# Side-chain recognition between a minibinder and a Gemella PTS EIIA protein

The target is a PTS EIIA type-2 domain-containing protein from Gemella.

Target sequence: MLEELFSEESIYLEVEGSDFSEVLENVAKELDVKGYINEGYVESVLEREKVFPTGLEFPKYCIAIPHTDSKFIKKDAISVVKPKNKVFFRDMATNSKDLEVSVFLLLLISKNENQVKVLSSVIRNFADEDFYNNILQSNDKKQILNIIKNKEI

Starting binder sequence: QEDEEESEEEREELREAVKELIREAREGLGMTVEQIENFLENFFGDDFPDLFIEAIDEIAEEEQ

Predicted structure:
């Protein structure tokens, strides 16, 4: 995993919102203050998600990897988000199936040359059920960061 | 000529990286070739190059 893209300040737990849009708006306020995103980020992610869905179904759980054009990103990161209420994403493999998601990753990547590598790393690590469950069950940003940094893939 | 040769090498490196990604999606997520195509199109969006289609086809042929 590209561990340098993760940090405690970009991990968000118990995020309020009745759907992805509301959860994203709440996280984006913090990302903006911290200098991660440019104006228009939220609208761009939401518009993109309608056309190019990012839900990912693993055998026993689902995640999502919402992202947008690199021009909306100031500082590279992968933001881990655990919403208070599960949110739905459309399945990127089928384009039609609705997936219930308890953990999603905002991919804040300003340089396209690493996108394939980032995607490979996300799939490889989140295919590990223990890794996913440890993140899902933790209520501590430092603990989540340690779980990610101790993953050797 | 030299720029084209370097571009060809970079293109081949990218193709191999995409093939590895495809294998990981197949093995880790159980995706069919059609599902992998959807998956890559959705991740890369309008930037989905012909190279990705070529890599998908090569993996599909290897399985035949």
């Amino acid at each position: 995993m590209l561990e340098e893209l993760f940090s405690e300040e970009s991990i968000y737990l118990e995020v309020e919102g009745s759907d992805f849009s509301e959860v994203l708006e709440n996280v984006a306020k913090e990302l903006d203050v911290k200098g991660y995103i440019n104006e228009g980020y939220v609208e761009s992610v939401l518009e993109r998600e309608k056309v190019f869905p990012t839900g990912l179904e693993f055998p026993k759980y689902c995640i999502a990897i919402p992202h947008t054009d690199s021009k909306f990103i100031k500082k590279d990161a992968i933001s881990v988000v655990k919403p208070k209420n599960k949110v739905f994403f459309r399945d990127m493999a089928t384009n039609s199936k609705d997936l219930e998601v308890s953990v999603f990753l905002l991919l804040l990547i300003s340089k396209n040359e690493n996108q394939v590598k980032v995607l490979s790393s996300v799939i490889r690590n989140f295919a590990d059920e223990d890794f996913y469950n440890n993140i899902l069950q933790s209520n501590d940003k430092k603990q989540i960061l340690n779980i990610i940094k101790n993953k050797e893939i | 000529q030299e720029d084209e040769e370097e571009s060809e090498e970079e293109r081949e490196e990218l193709r191999e990286a995409v093939k590895e990604l495809i294998r990981e999606a197949r093995e880790g997520l159980g995706m069919t070739v059609e599902q992998i195509e959807n998956f890559l199109e959705n991740f890369f969006g309008d930037d989905f190059p012909d190279l990705f289609i070529e890599a998908i086809d090569e993996i599909a042929e290897e399985e035949q």

All structures and effects on binding described here come from computational prediction, with none measured in a laboratory.

## The two helices and the target's loops

Step 1 makes the binder edits Leu21→Gln + Asn42→Glu. Leu21, in the first helix, rests against the target's Val116, Leu119 and Ser120. Asn42, in the second, touches target Phe52 and Pro53 and hydrogen-bonds to Asn95 and the Met92 backbone, while its own backbone bonds to Arg48. Predicted binding is much weaker, and the starting design stays. No reliable binding pose emerges, so the cause is uncertain: glutamine may disturb a nonpolar contact, and glutamate cannot donate hydrogen bonds as asparagine's amide does.

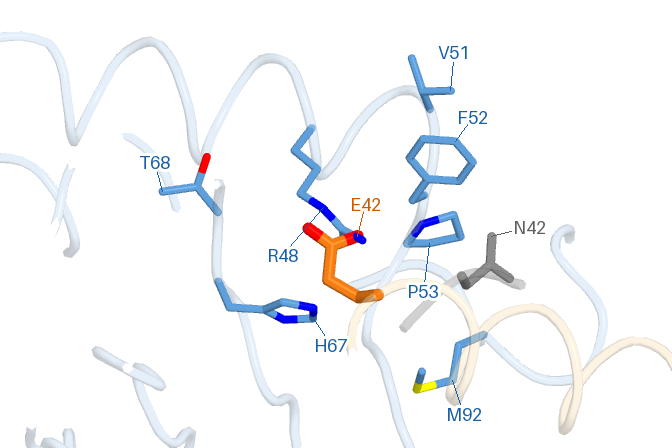
Asn42→Glu, overlaid on the earlier pose, with the old side chain gray, the new one orange and target residues, including Arg48, Phe52, Pro53 and Met92, blue. Dashes in these pictures mark polar contacts in a single prediction; a bond that most other predictions lack is treated as absent in the text.

Step 2 tries Glu24→Leu + Asn38→Ile. In the first helix, Glu24 hydrogen-bonds to target Ser120 and forms a salt bridge with Arg124; in the second, Asn38 bonds to the backbone of target Ala93. The pair is predicted to boost binding and is carried forward in the best design so far. Leu24 lies against the target's Ser120, Ile123 and Arg124, and Ile38 against Ala93 and Thr94, while binder Gln35 slips off Ala93. Nonpolar packing plausibly repays the lost polar bonds, though neither edit can be credited alone.

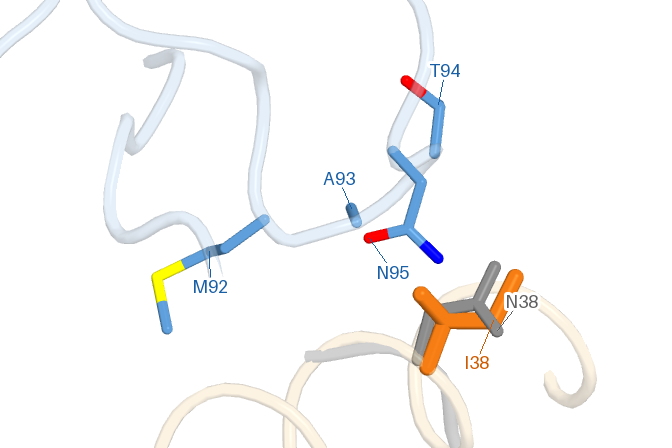
Asn38→Ile beside the target's Met92, Ala93, Thr94 and Asn95.

Step 3, Ile38→Thr, alters the side chain now touching target Ala93 and Thr94. Predicted binding is about the same, and isoleucine stays. Threonine reaches only Ala93, suggesting that the Thr94 contact adds little.

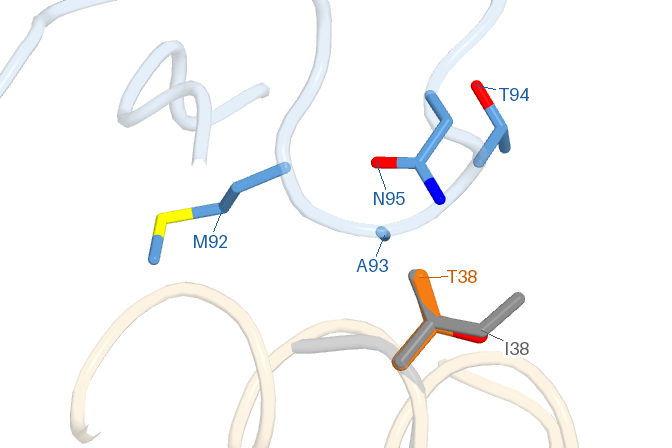
Ile38→Thr beside the target's Ala93 and Thr94.

Step 4 makes the single edit Asn42→Thr, where the binder meets target Arg48, Phe52, Pro53, Met92 and Asn95. The result is a large predicted loss, and the edit is dropped. Threonine only grazes Arg48, and the binder's Phe39 and Phe43 lose backbone hydrogen bonds to target Met92 and His67, respectively. The shorter, branched side chain probably cannot bridge the target's loops as the amide does.

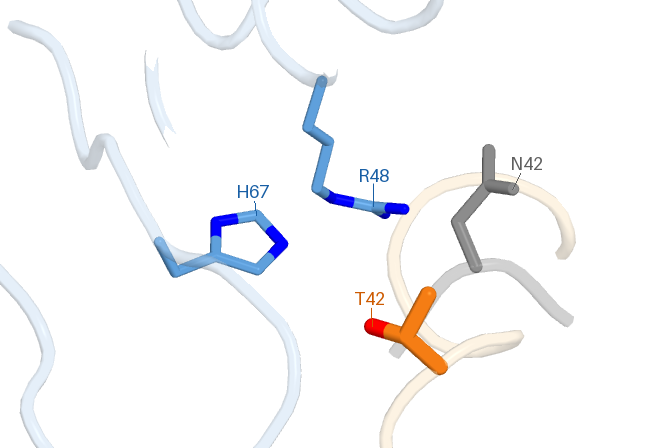
Asn42→Thr near target Arg48 and His67, with the old binder overlaid on the new pose.

## The nonpolar surface around target Leu119

Step 5 combines Ala17→Ser + Leu21→Glu in the first helix. Ala17 brushes target Val116 and Ser120, while Leu21 presses on Val116 and Leu119. The pair is expected to reduce affinity sharply and is discarded. The binder cannot be placed with confidence, but burying a charge against nonpolar residues is a plausible cause.

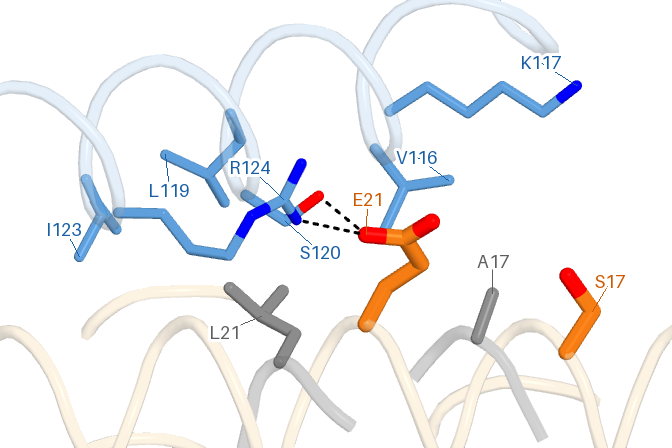
Ala17→Ser + Leu21→Glu facing target residues including Val116, Leu119 and Ser120.

Step 6 pairs Ala17→Tyr + Phe39→Met. Ala17 has little contact, whereas Phe39, in the second helix, nestles among target Leu56, Met92, Ala93, Leu119 and Ile123. This variant underperforms the best design so far in silico and is set aside. Tyr17 reaches target Lys117, Met39 retains only Met92 and Ile123, and binder Leu21 leaves Val116. A flexible methionine may fill this space less well than a ring, though tyrosine could also contribute.

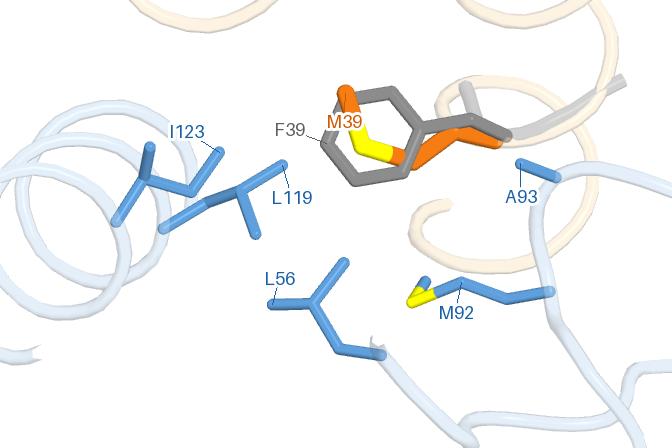
Phe39→Met among the target's Leu56, Met92, Ala93, Leu119 and Ile123.

Step 7, Phe43→Tyr, adds a hydroxyl to a second-helix ring surrounded by target Ile65, His67, Met92, Leu107, Gln115 and Leu119. Predicted binding is essentially unchanged, so phenylalanine remains. Tyrosine preserves those contacts and adds a hydrogen bond to the Gln115 backbone, which perhaps just offsets the cost of taking the hydroxyl out of water.

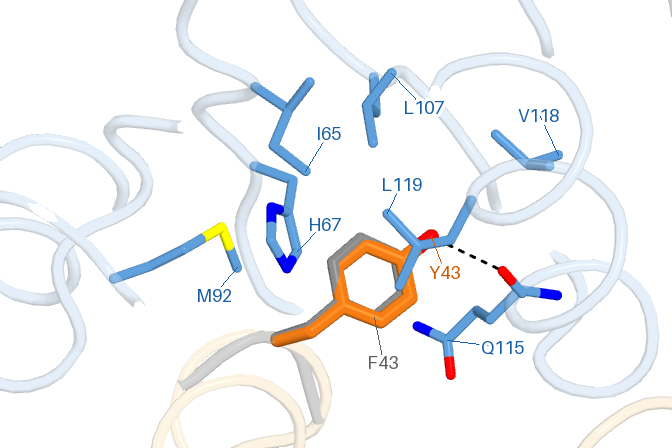
Phe43→Tyr among target residues including Ile65, His67, Leu107 and Gln115.

Step 8 introduces Leu29→Phe at the end of the first helix, where leucine touches target Leu56, Phe58 and Ile123. The edit is predicted to diminish binding and is not kept. Phenylalanine holds the same partners and adds Glu57, so the contacts do not explain the result.

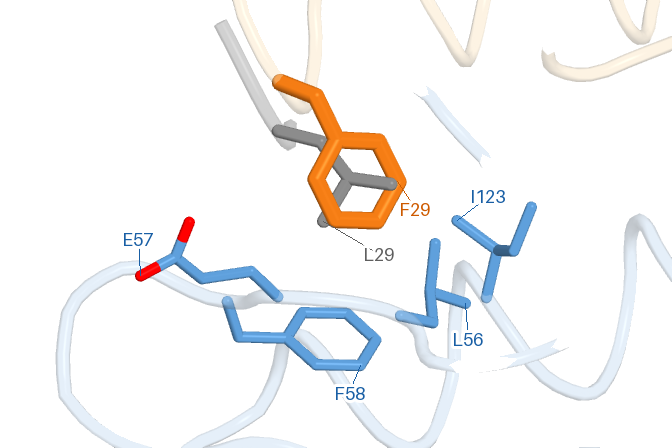
Leu29→Phe beside the target's Leu56, Glu57, Phe58 and Ile123.

Step 9 replaces two second-helix rings with Phe39→Val + Phe44→Gln. Phe39 spans target Leu56, Met92, Ala93, Leu119 and Ile123, and Phe44 covers Gln115 and Val116. A large predicted loss follows, and both rings stay. Val39 touches only Met92 and Ala93, Gln44 only Val116, and binder Asn42 loses hold of target Pro53 and Asn95. Less nonpolar surface is probably buried, although each edit's share is unknown.

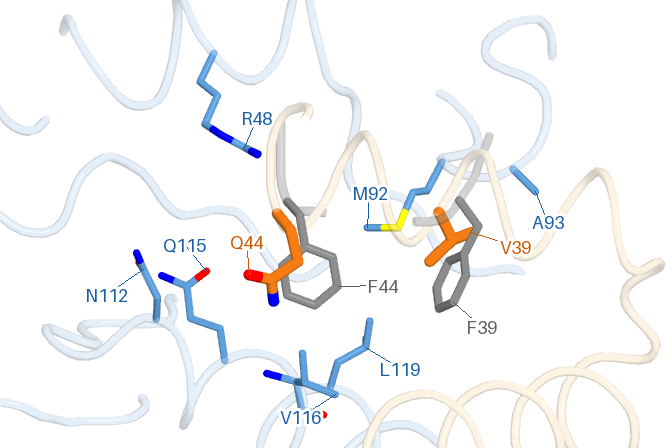
Phe39→Val + Phe44→Gln with target residues including Met92, Ala93, Gln115 and Val116.

Step 10 tests Leu21→Ala + Phe44→Leu. Both original residues lean on target Val116, with Leu21 also reaching Leu119 and Phe44 reaching Gln115. Predicted binding is far weaker, and neither edit is retained. Ala21 makes only a backbone hydrogen bond to target Ser120, and Leu44 keeps only Val116. Binder Asn42 loses packing against Pro53 and Met92, while binder Glu13 and Glu20 pick up target Lys117 and Ser120, respectively. These additions apparently cannot replace the packing of the larger side chains.

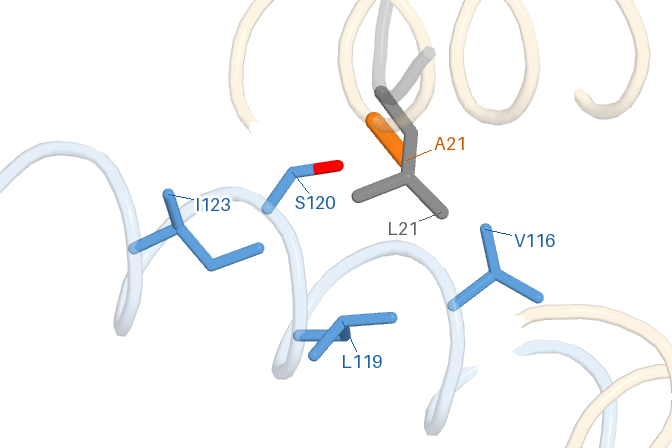
Leu21→Ala opposite the target's Val116, Leu119, Ser120 and Ile123.

Step 11 makes Asn42→Ala + Phe44→Tyr, changing the amide bonded to target Met92 and Asn95 and the ring lying on Gln115 and Val116. The variant greatly underperforms in silico and is dropped. Ala42 keeps just its Phe52 contact and backbone bond to Arg48. Tyr44 touches Val116 and bonds to its backbone, while binder Ile38 and Phe39 shed contacts. Loss of the amide is a likely cause, consistent with step 4, but tyrosine's effect is not isolated.

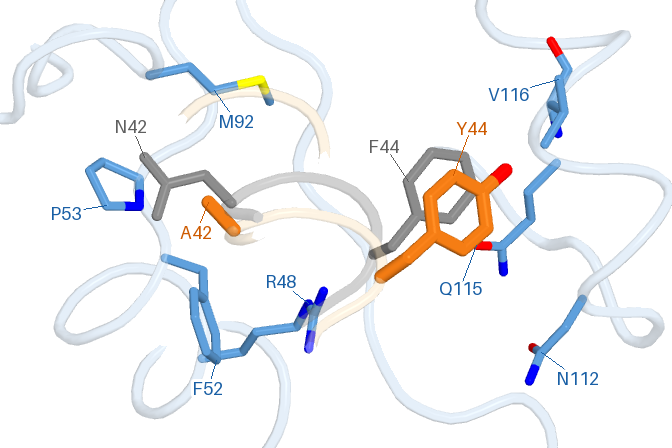
Asn42→Ala + Phe44→Tyr with target residues including Arg48, Phe52, Met92 and Val116.

Step 12 applies Leu21→Glu + Leu29→Ile. Leu21 sits on target Val116 and Leu119, and Leu29 on Leu56, Phe58 and Ile123. The pair is predicted to diminish binding severely and is discarded. There is no trustworthy pose to inspect. Glutamate at position 21 is shared with step 5, which points to the charge without clearing isoleucine.

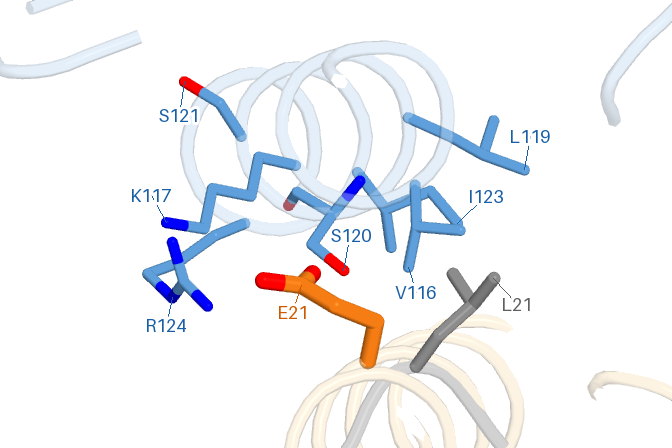
Leu21→Glu, overlaid on the earlier pose, near target Val116, Leu119 and Ser120.

Step 13 brings Leu21→Val + Arg26→Tyr to the first helix. Leu21 contacts target Val116 and Leu119, while Arg26 has no lasting partner on the target. Predicted binding holds about level, and the best design so far is unchanged. Val21 meets Leu119 and Ser120, and Tyr26 also lacks a steady contact. Position 21 thus seems to accept a somewhat smaller, branched nonpolar side chain.

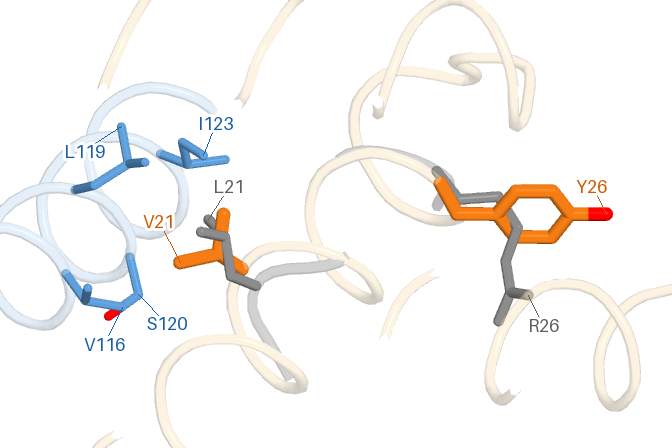
Leu21→Val + Arg26→Tyr with the target's Val116, Leu119, Ser120 and Ile123.

## The binder's connecting loop and its flanks

Step 14, Gln35→Tyr, enlarges a second-helix residue that skims target Ala93 and Thr94. It is expected to reduce affinity, so glutamine stays. Tyrosine settles on Thr94 and binder Asp47 bonds to target Asn112, but Phe39 loses its backbone bond to Met92, and Asn42 parts from target Pro53 and Asn95. The bulky ring may nudge the helix out of place.

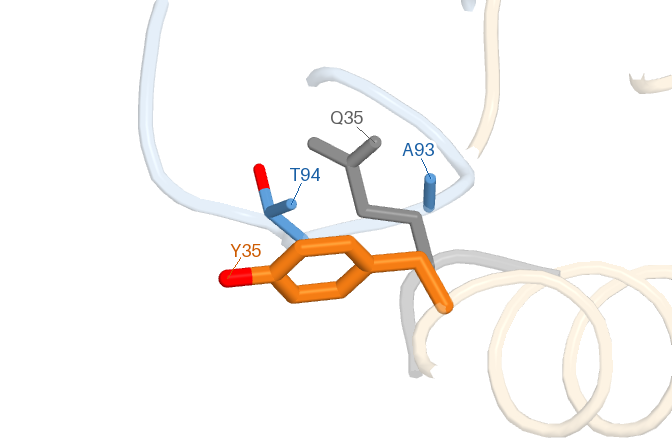
Gln35→Tyr beside the target's Ala93 and Thr94.

Step 15 places Gly28→Pro + Leu29→Asn at the end of the first helix. Gly28 makes no consistent target contact, while Leu29 touches target Leu56, Phe58 and Ile123. The predicted loss is large, and the pair is rejected. Without a dependable pose, the reasons are conjecture: proline may distort the helix end, and asparagine is a poor chemical match for that nonpolar patch.

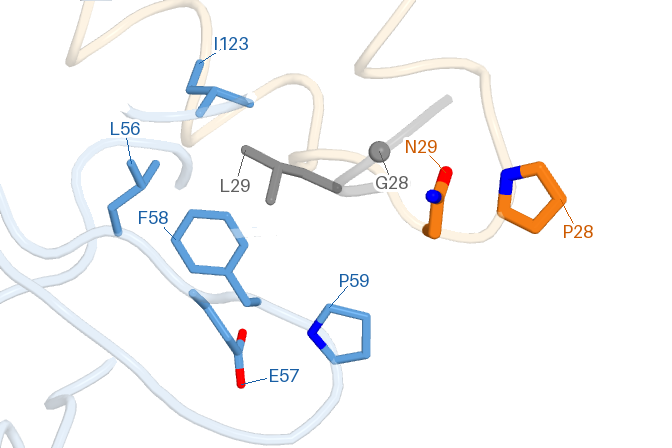
Gly28→Pro + Leu29→Asn, overlaid on the earlier pose, near target Leu56, Phe58 and Ile123.

Step 16 makes Met31→Ile in the loop between the helices, where methionine rests on target Ala93. Predicted binding is stronger, and the edit is kept. Isoleucine also touches Ala93. Binder Gln35 regains that residue as Ile38 leaves it, and Phe39 loses its backbone bond to target Met92. These contacts do not readily explain the gain; a less flexible side chain may steady the loop.

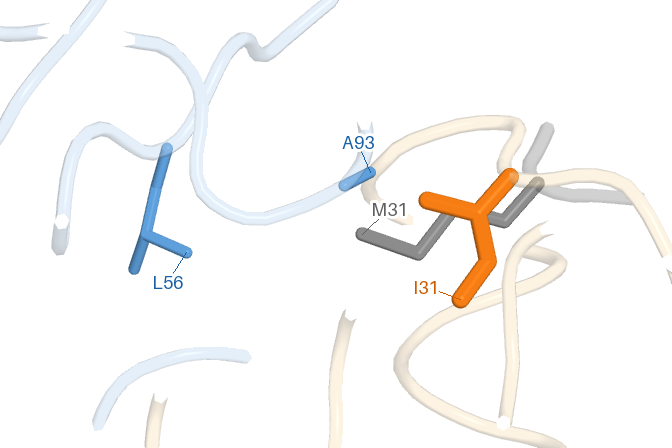
Met31→Ile near the target's Leu56 and Ala93.

## The interface as a whole

The best design overall carries Glu24→Leu + Met31→Ile + Asn38→Ile. It far outperforms the starting design in silico, and its interface is predicted with confidence.

Final binder sequence: QEDEEESEEEREELREAVKELIRLAREGLGITVEQIEIFLENFFGDDFPDLFIEAIDEIAEEEQ

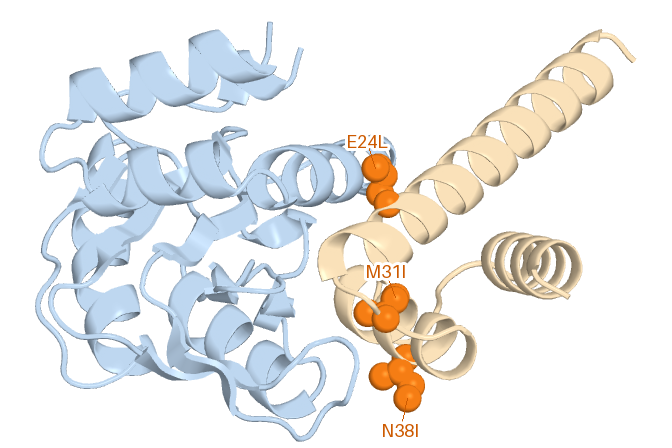
The final complex, with the target pale blue, the binder pale orange and side chains that differ from the start as orange spheres.

The predictions favor a nonpolar interface with a precisely placed polar side chain. Binder Phe39 spans the target's Leu56, Met92 and Leu119, while position 43 fits phenylalanine or tyrosine beside target Ile65, His67 and Leu107. Asn42 supplies an amide that bonds to target Met92 and Asn95, and every variant lacking it shows a large predicted loss. Leucine or valine suits position 21, and leucine suits 29 better than phenylalanine. Phe44, on target Val116, is worth keeping, although it is never edited alone.

Around this core, the predictions favor isoleucine at binder position 31 and the combination of Leu24 with Ile38, where threonine serves about as well at 38. They disfavor tyrosine at 35 and, on the evidence of paired edits, charged, polar or very small residues at 21, nonaromatic residues at 39, and proline at 28 with asparagine at 29. An extra hydrogen bond or contact does not by itself bring a predicted gain, so the priority is to preserve the nonpolar packing and the fit of Asn42.